A glycine, the first of three in a row, marks this site on a bacterial carboxymuconolactone decarboxylase. Lacking a side chain, it leaves its backbone open to a binder.

The target: MAIAGTQAARRKPMAENDELRDKALEVMVQLFGGGVKGEAMPARELAPEFFELASTFCFGGFWARPGLDLRSRSLCTVAQLAALGRSDELKIHLQGALNLGVSREELLEVLMQTSQYTGIPAAVAALNAAAEVLAPA

The starting minibinder, 82 residues long: MQFTEEEKKENKKLMEELLKLYKASRYAESAEEVKEIMRRIDRVYKKLKKINPNSSTYEEIVYRALKREAEERLEKLKKEEQ

A model of the two together, with the target as the first chain:
Amino acid sequence: MAIAGTQAARRKPMAENDELRDKALEVMVQLFGGGVKGEAMPARELAPEFFELASTFCFGGFWARPGLDLRSRSLCTVAQLAALGRSDELKIHLQGALNLGVSREELLEVLMQTSQYTGIPAAVAALNAAAEVLAPA
Amino acid sequence: MQFTEEEKKENKKLMEELLKLYKASRYAESAEEVKEIMRRIDRVYKKLKKINPNSSTYEEIVYRALKREAEERLEKLKKEEQ
């Protein structure tokens, strides 16, 4: 017990780990609560605790920090995933950005701009992946 | 993904309800209260699956976190009632 008192411990303020997890869940609801197409993720079934910890670390540890808003963090994330060639993760975050109200035009600008430092082939791959998410119905 | 605007709004509402239930389970004061919260969690998740049968990884992470938290609270309350 870090804090004195036995019955009071049941009602003390939330621990920092609980707070971090709560912040992560709140970010995930804001980013993905409007819907993201489900994807098979065999690794999640193999190592479910890893994905819970990774989500807490990512979304609670960095996305929830107040110094940059969710919209801006989403644009940065899209650019990073496009540059790294992480097409499956990119499609998920393109949907997340749309859920936050980022426009299709803005996302296309981010993807095209990556070509300046990642090269045209990487940008083309990112645009091909983006077509699956950003194409009109 | 081609959700209608109504489906997006309903999906978000349901996900926000899950988050509220998550927080409620932490402060529940009886095993029966926790069991009712767990039933509500399952009902909400069934509605989410109706909108998106192949629910996203993140919807499942939230659901699993809720269930684990509620189960831990239930076990703690059962010990206190003994």

All structures and binding outcomes here are computed, not measured. Each variant is built on the best design so far and compared with it, and only improvements are carried forward. Swapped residues belong to the binder, and the residues they contact to the target.

Lys8 grazes the target's Gly33 and Gly34, and Leu19 rests on Glu26, both from the binder's first helix. Do Lys8 to Tyr and Leu19 to Met loosen the hold?

Prediction: Yes, the hold is reduced. Tyr8 hydrogen-bonds to Asn99 and Met19 adds Val29, but the binder's Asn11 loses its bond to Gly33. The larger side chains may disturb the fit.

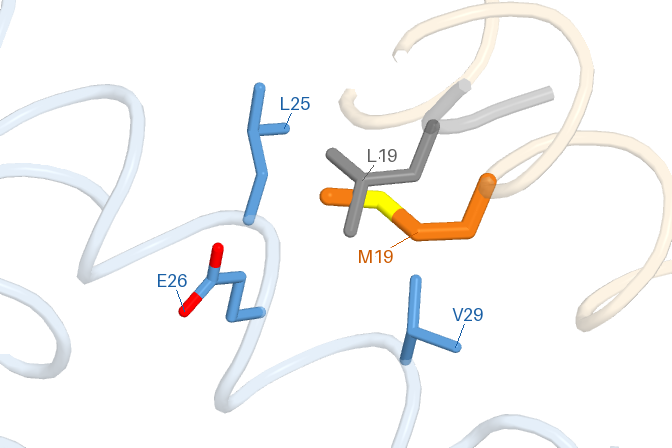
Leu19 to Met, old side chain gray and new orange, with target Leu25, Glu26 and Val29 in blue. The close-ups each come from a single predicted structure, whose polar contacts are dashed; a bond that most other predictions lack is treated as absent in the text.

In the same helix, Asn11 hydrogen-bonds to the target's Gly33 backbone, while Tyr22 bonds to Asp22 and covers Leu25. Do Asn11 to Asp and Tyr22 to Arg make a stronger binder?

Prediction: No, weaker. Asp11 shifts to Gly34 and Gly35, and Arg22 forms a salt bridge with Asp22. Charge may be a poor substitute for a ring over Leu25.

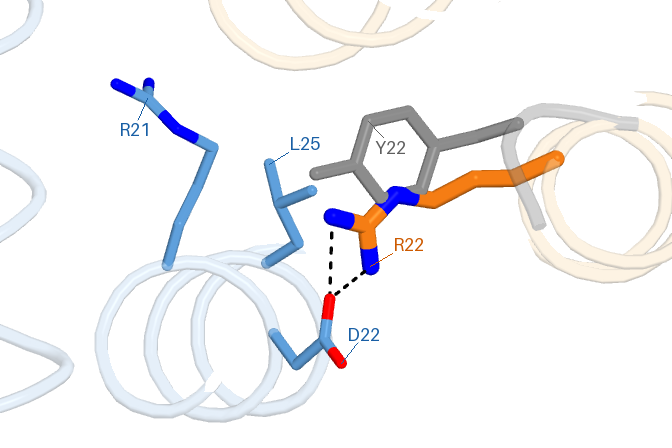
Tyr22 to Arg, beside target Arg21, Asp22 and Leu25.

Tyr22 and its neighbor Arg26 both engage the target's Asp22. What do Tyr22 to Leu and Arg26 to Pro do to affinity?

Prediction: They lower it. Leu22 keeps Leu25 and Pro26 meets Pro13, but neither can bond to Asp22. Proline may also strain the helix.

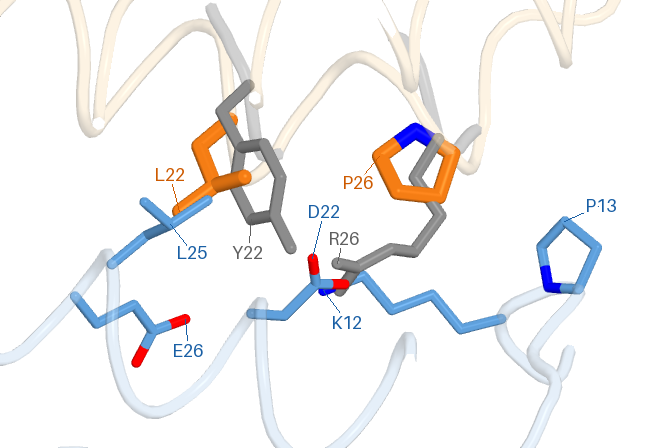
Tyr22 to Leu and Arg26 to Pro near target Pro13, Asp22 and Leu25, with the old binder overlaid on the new pose.

Lys8 brushes the target's glycines, and Glu29, in a loop, brushes Arg11. Would you expect Lys8 to Gln and Glu29 to Asp to help engagement?

Prediction: No, it seems unaffected. Gln8 stays peripheral and Asp29 finds no steady partner, so probably little is at stake.

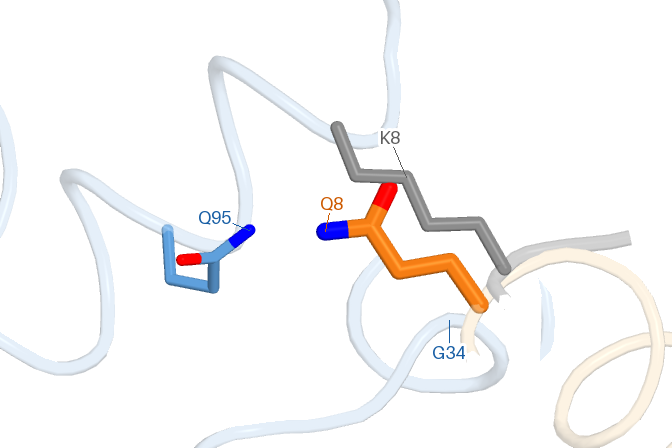
Lys8 to Gln, beside target Gly34 and Gln95.

Lys76, in the third helix, only skims the target's Arg10. Should Lys76 to Phe, together with Lys8 to Gln, leave binding intact or change it?

Prediction: Change it, for the better, and both swaps stay. Phe76 lies against Arg10, plausibly a better neighbor for arginine than another positive charge, though it is not tested alone.

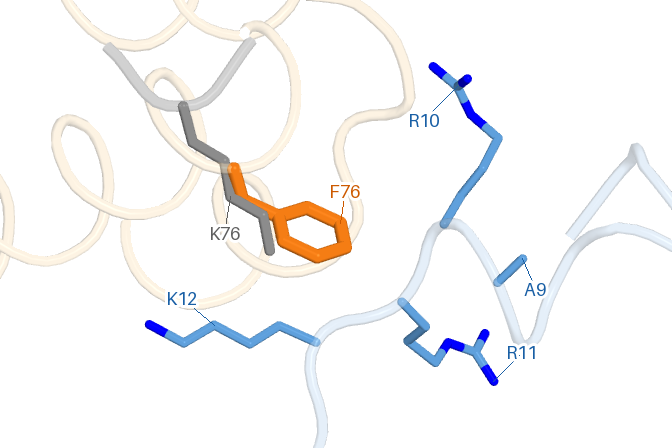
Lys76 to Phe, beside target Arg10 and Arg11.

Along that helix, Ile61 sits on the target's Met28 and Phe51, and Glu69 pairs with Arg21. What happens to affinity with Ile61 to Met and Glu69 to Asn?

Prediction: It falls. Met61 leaves the hydrophobic patch for Arg44, and Asn69 cannot make the salt bridge. Either loss could be responsible.

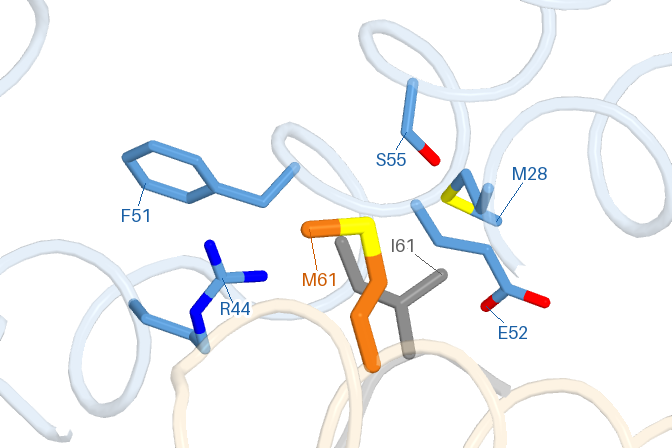
Ile61 to Met, beside target Met28, Arg44 and Phe51.

Gln2, near the binder's tip, bonds to the backbone of the target's Glu132 and Val133, while Ser56, in a loop, grazes Val36, Glu39 and Arg44. Do Gln2 to Val and Ser56 to Tyr weaken the hold?

Prediction: Yes. Val2 moves to Lys37 and Tyr56 leans on Arg44 and Glu45. The binder's Ser55 and Thr57 lose hydrogen bonds, suggesting that the ring displaces the loop.

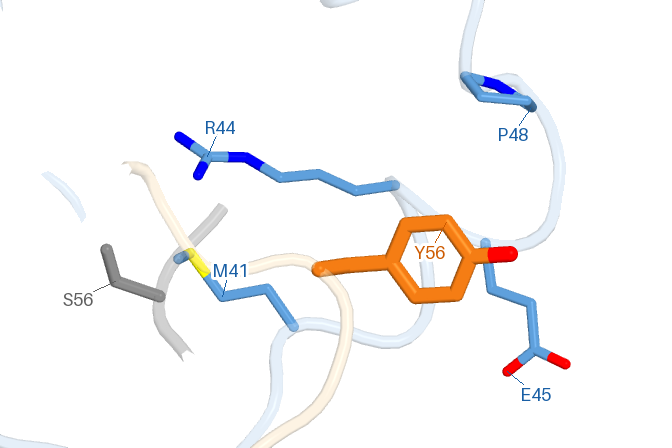
Ser56 to Tyr near target Arg44 and Glu45, with the old binder overlaid on the new pose.

Met1 hardly reaches the target's Lys37. Thr57, early in the third helix, bonds to Glu39 and Arg44 and touches Met41. Is the variant with Met1 to Ser and Thr57 to Ile a stronger binder?

Prediction: Yes, stronger, and both swaps are kept. Ser1 remains marginal, while Ile57 lies against Arg44 and Phe51. Covering that aromatic ring may be worth more than threonine's hydrogen bonds.

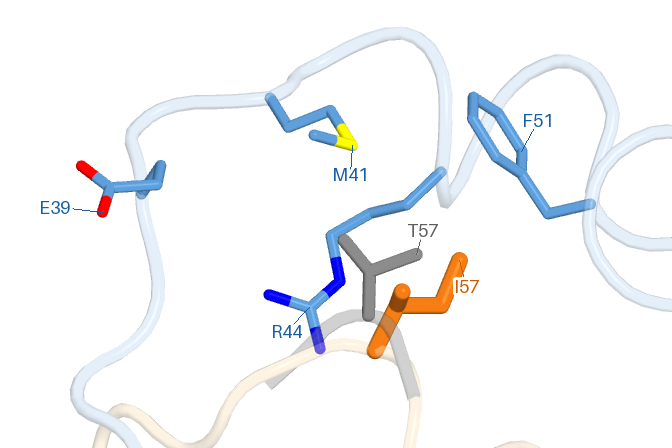
Thr57 to Ile, beside target Glu39, Arg44 and Phe51.

Gln2 now bonds to the target's Val133. In the first helix, Lys12 meets Gly33 backbone to backbone and Lys23 pairs with Glu26. What do Gln2 to Met, Lys12 to Arg and Lys23 to Phe do to affinity?

Prediction: They raise it, and all three carry forward. Met2 nestles against Gln95 and Val133, Arg12 adds bonds to the backbone of Val29, Gln30 and Asn99, and Phe23 rests on Asp22. Any of these might contribute.

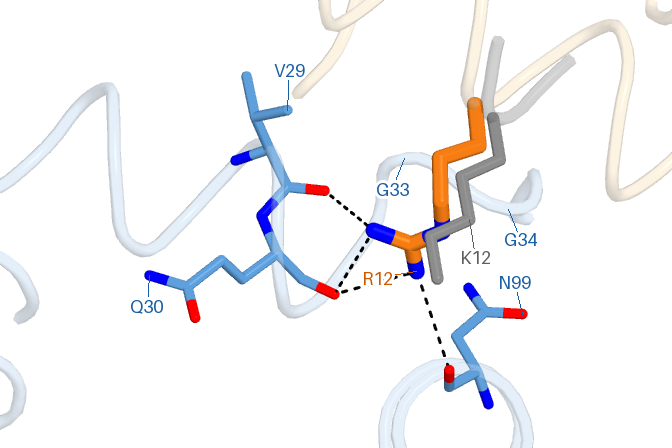
Lys12 to Arg, beside target Val29, Gln30, Gly33 and Asn99.

Leu19 now spans the target's Leu25, Glu26 and Val29, and Arg68, in the third helix, pairs with Glu52. Would you expect Leu19 to Pro and Arg68 to Lys to help?

Prediction: No, they should hinder engagement severely. No reliable bound arrangement emerges. Lysine preserves the charge, so suspicion falls on proline, which removes leucine's side chain and tends to break helices.

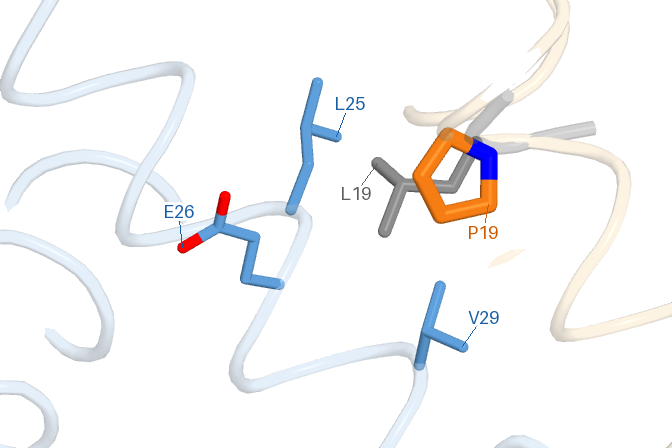
Leu19 to Pro, overlaid on the earlier design's pose beside target Leu25, Glu26 and Val29.

Phe3 covers the target's loop from Gly35 to Lys37, and Ser55, in a binder loop, skims Val36, Gly38 and Arg44. Should Phe3 to Gln and Ser55 to Gln leave binding intact?

Prediction: No, they change it for the worse. Gln55 makes a backbone bond to Arg44, but Gln3 has no lasting contact and the binder's Ser1 and Met2 let go too. The ring probably anchors this tip.

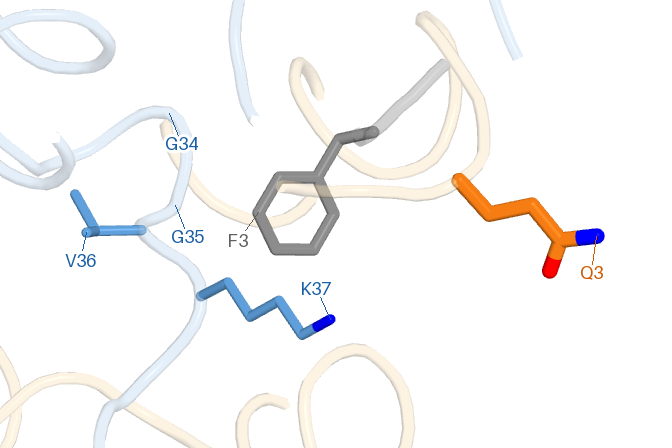
Phe3 to Gln, beside target Gly35, Val36 and Lys37.

Tyr27, late in the first helix, grazes the target's Arg11, and Asn52, in a loop, bonds to the Val36 backbone. What happens to affinity with Tyr27 to Lys and Asn52 to Asp?

Prediction: It holds steady. Lys27 is left unengaged, while Asp52 touches Lys37 and bonds to the Gly38 backbone, apparently an even trade.

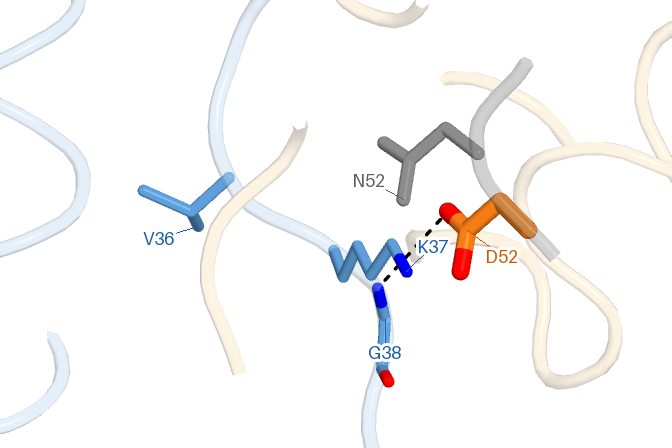
Asn52 to Asp, beside target Val36, Lys37 and Gly38.

In the third helix, Val62 presses on the target's Leu25, and Glu69 now lacks a steady partner. Do Val62 to Ala and Glu69 to Asp reduce the hold?

Prediction: Yes, sharply. Ala62 scarcely reaches Leu25, and Asp69 pairs with Arg21 but sits near the like-charged Asp18. Lost hydrophobic packing is a likely cause, perhaps compounded by repulsion.

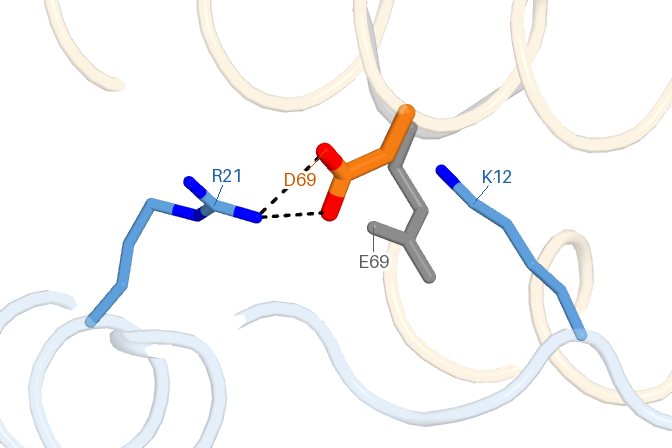
Glu69 to Asp, beside target Lys12 and Arg21.

Leu19 lies across the target's Leu25, Glu26 and Val29, while Glu80, near the binder's end, brushes Ala9. Do Leu19 to Trp and Glu80 to Tyr give a stronger binder?

Prediction: No, a far weaker one. Tyr80 stays peripheral, and Trp19 trades Val29 for Asp22. Tryptophan seems too bulky for leucine's place.

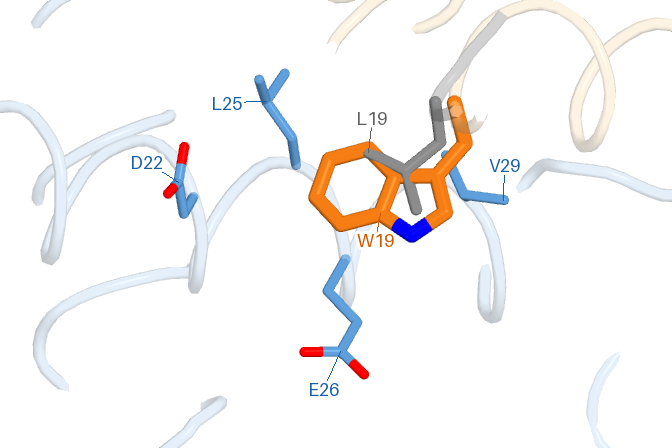
Leu19 to Trp, beside target Asp22, Leu25, Glu26 and Val29.

Asn52 bonds to the target's Val36, Ile57 touches Arg44 and Phe51, and Phe76 covers Arg10 and Arg11. What do Asn52 to Asp, Ile57 to Val and Phe76 to Glu do to affinity?

Prediction: Nothing meaningful. Asp52 again shifts to Lys37 and Gly38, and Val57 keeps isoleucine's partners. Glu76 loses touch with the arginines, so the ring there appears dispensable in this setting.

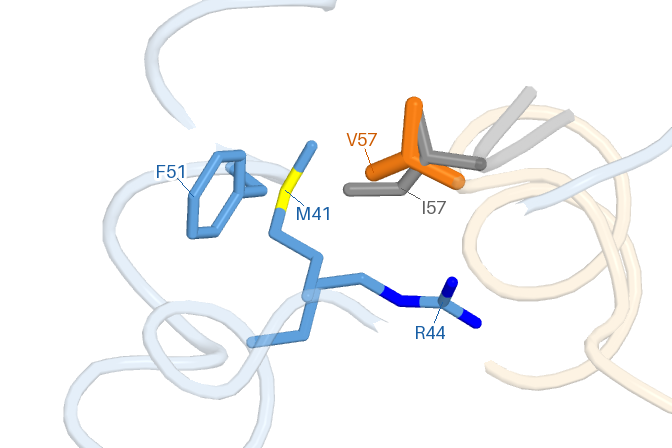
Ile57 to Val, beside target Met41, Arg44 and Phe51.

Arg12 bonds to the target's backbone at Val29, Gln30, Gly33 and Asn99, and Ser30, in a loop, skims Arg10. Would you expect Arg12 to Gln and Ser30 to Tyr to help?

Prediction: No, engagement looks unchanged. Tyr30 finds no partner, while Gln12 keeps Val29 and Gly33 and adds Gly34. A neutral hydrogen-bond donor seems sufficient.

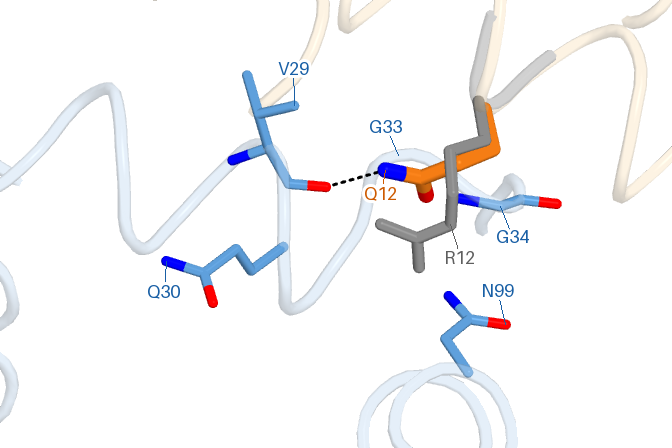
Arg12 to Gln, beside target Val29, Gln30, Gly33, Gly34 and Asn99.

With Leu19 on the target's Leu25, Glu26 and Val29, and Glu80 just reaching Ala9, should Leu19 to Asn and Glu80 to Val leave binding intact or change it?

Prediction: Change it, greatly for the worse, with no dependable placement on the target. Since position 80 is marginal, the likelier cause is a polar amide facing hydrophobic side chains.

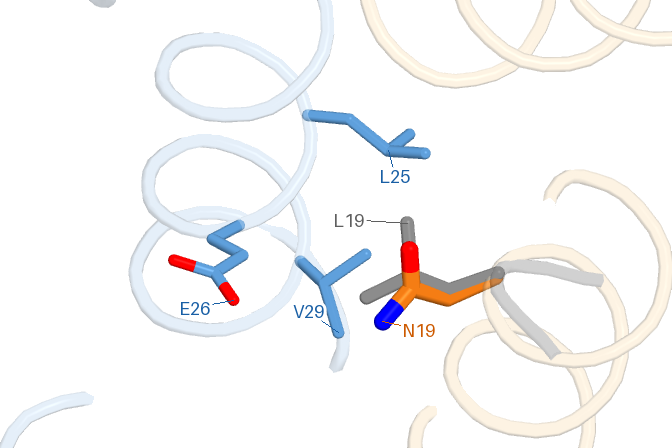
Leu19 to Asn, beside target Leu25, Glu26 and Val29.

Tyr22 engages the target's Asp22 and Leu25, Ser55 grazes Arg44, and Arg73, in the third helix, bonds to the Arg10 backbone. What happens to affinity with Tyr22 to Lys, Ser55 to Asp and Arg73 to Gln?

Prediction: It falls. Lys22 and Asp55 form salt bridges with Asp22 and Arg44, but Gln73 loses Arg10. Blame is hard to assign, though every variant replacing Tyr22 has fared worse.

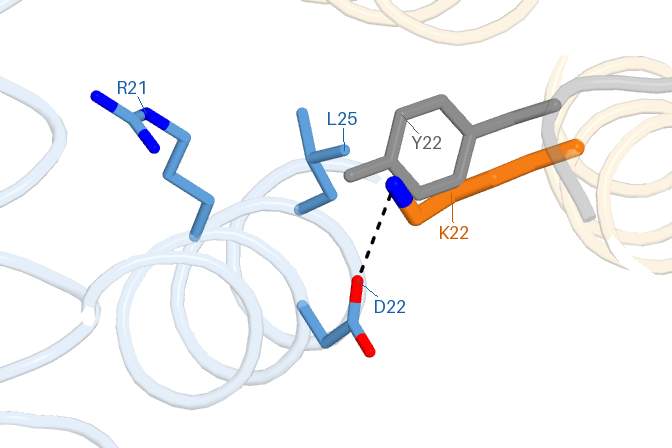
Tyr22 to Lys, beside target Arg21, Asp22 and Leu25.

In the first helix, Glu16 brushes the target's Val29 and Phe23 rests on Asp22. Do Glu16 to Gln and Phe23 to Lys loosen the hold?

Prediction: No, it is unaffected. Gln16 settles on Val29 and Lys23 regains Glu26, while the binder's Arg12 loses its bonds to Val29, Gln30 and Asn99. Neither those bonds nor Phe23 looks essential.

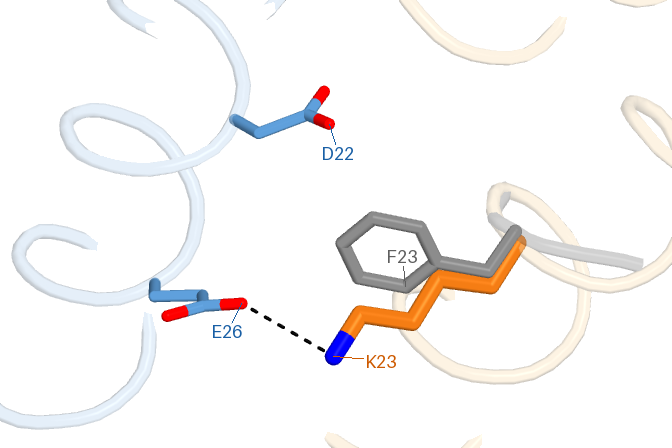
Phe23 to Lys, beside target Asp22 and Glu26.

The best design overall carries Met1 to Ser, Gln2 to Met, Lys8 to Gln, Lys12 to Arg, Lys23 to Phe, Thr57 to Ile and Lys76 to Phe. It is predicted to bind far better than the start, with a confidently modelled interface.

Its sequence: SMFTEEEQKENRKLMEELLKLYFASRYAESAEEVKEIMRRIDRVYKKLKKINPNSSIYEEIVYRALKREAEERLEFLKKEEQ

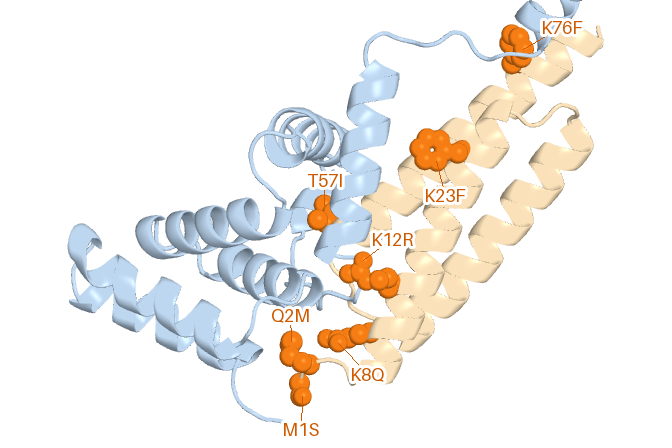
The final complex, target pale blue and binder pale orange, with side chains that differ from the start as orange spheres.

The predictions favor a close hydrophobic fit around the target's Leu25, Met28, Val29 and Phe51, although swaps made together leave individual credit uncertain. On the binder, that means leucine at 19, valine at 62, isoleucine at 61, and isoleucine or valine at 57. Tyr22 combines packing on the target's Leu25 with a bond to its Asp22, and the untested Tyr58 lies against the target's Met28, Phe32, Phe59 and Ile92.

Along the target's glycine loop, they favor an aromatic ring at binder position 3 and backbone hydrogen bonds from 11, 12 and 52. Binder positions 23, 27, 29, 30 and 76 look tolerant. They disfavor proline in the first helix, a bulky or polar residue at 19, shrinking 62, a large ring at 56, and giving up tyrosine at 22 for a salt bridge.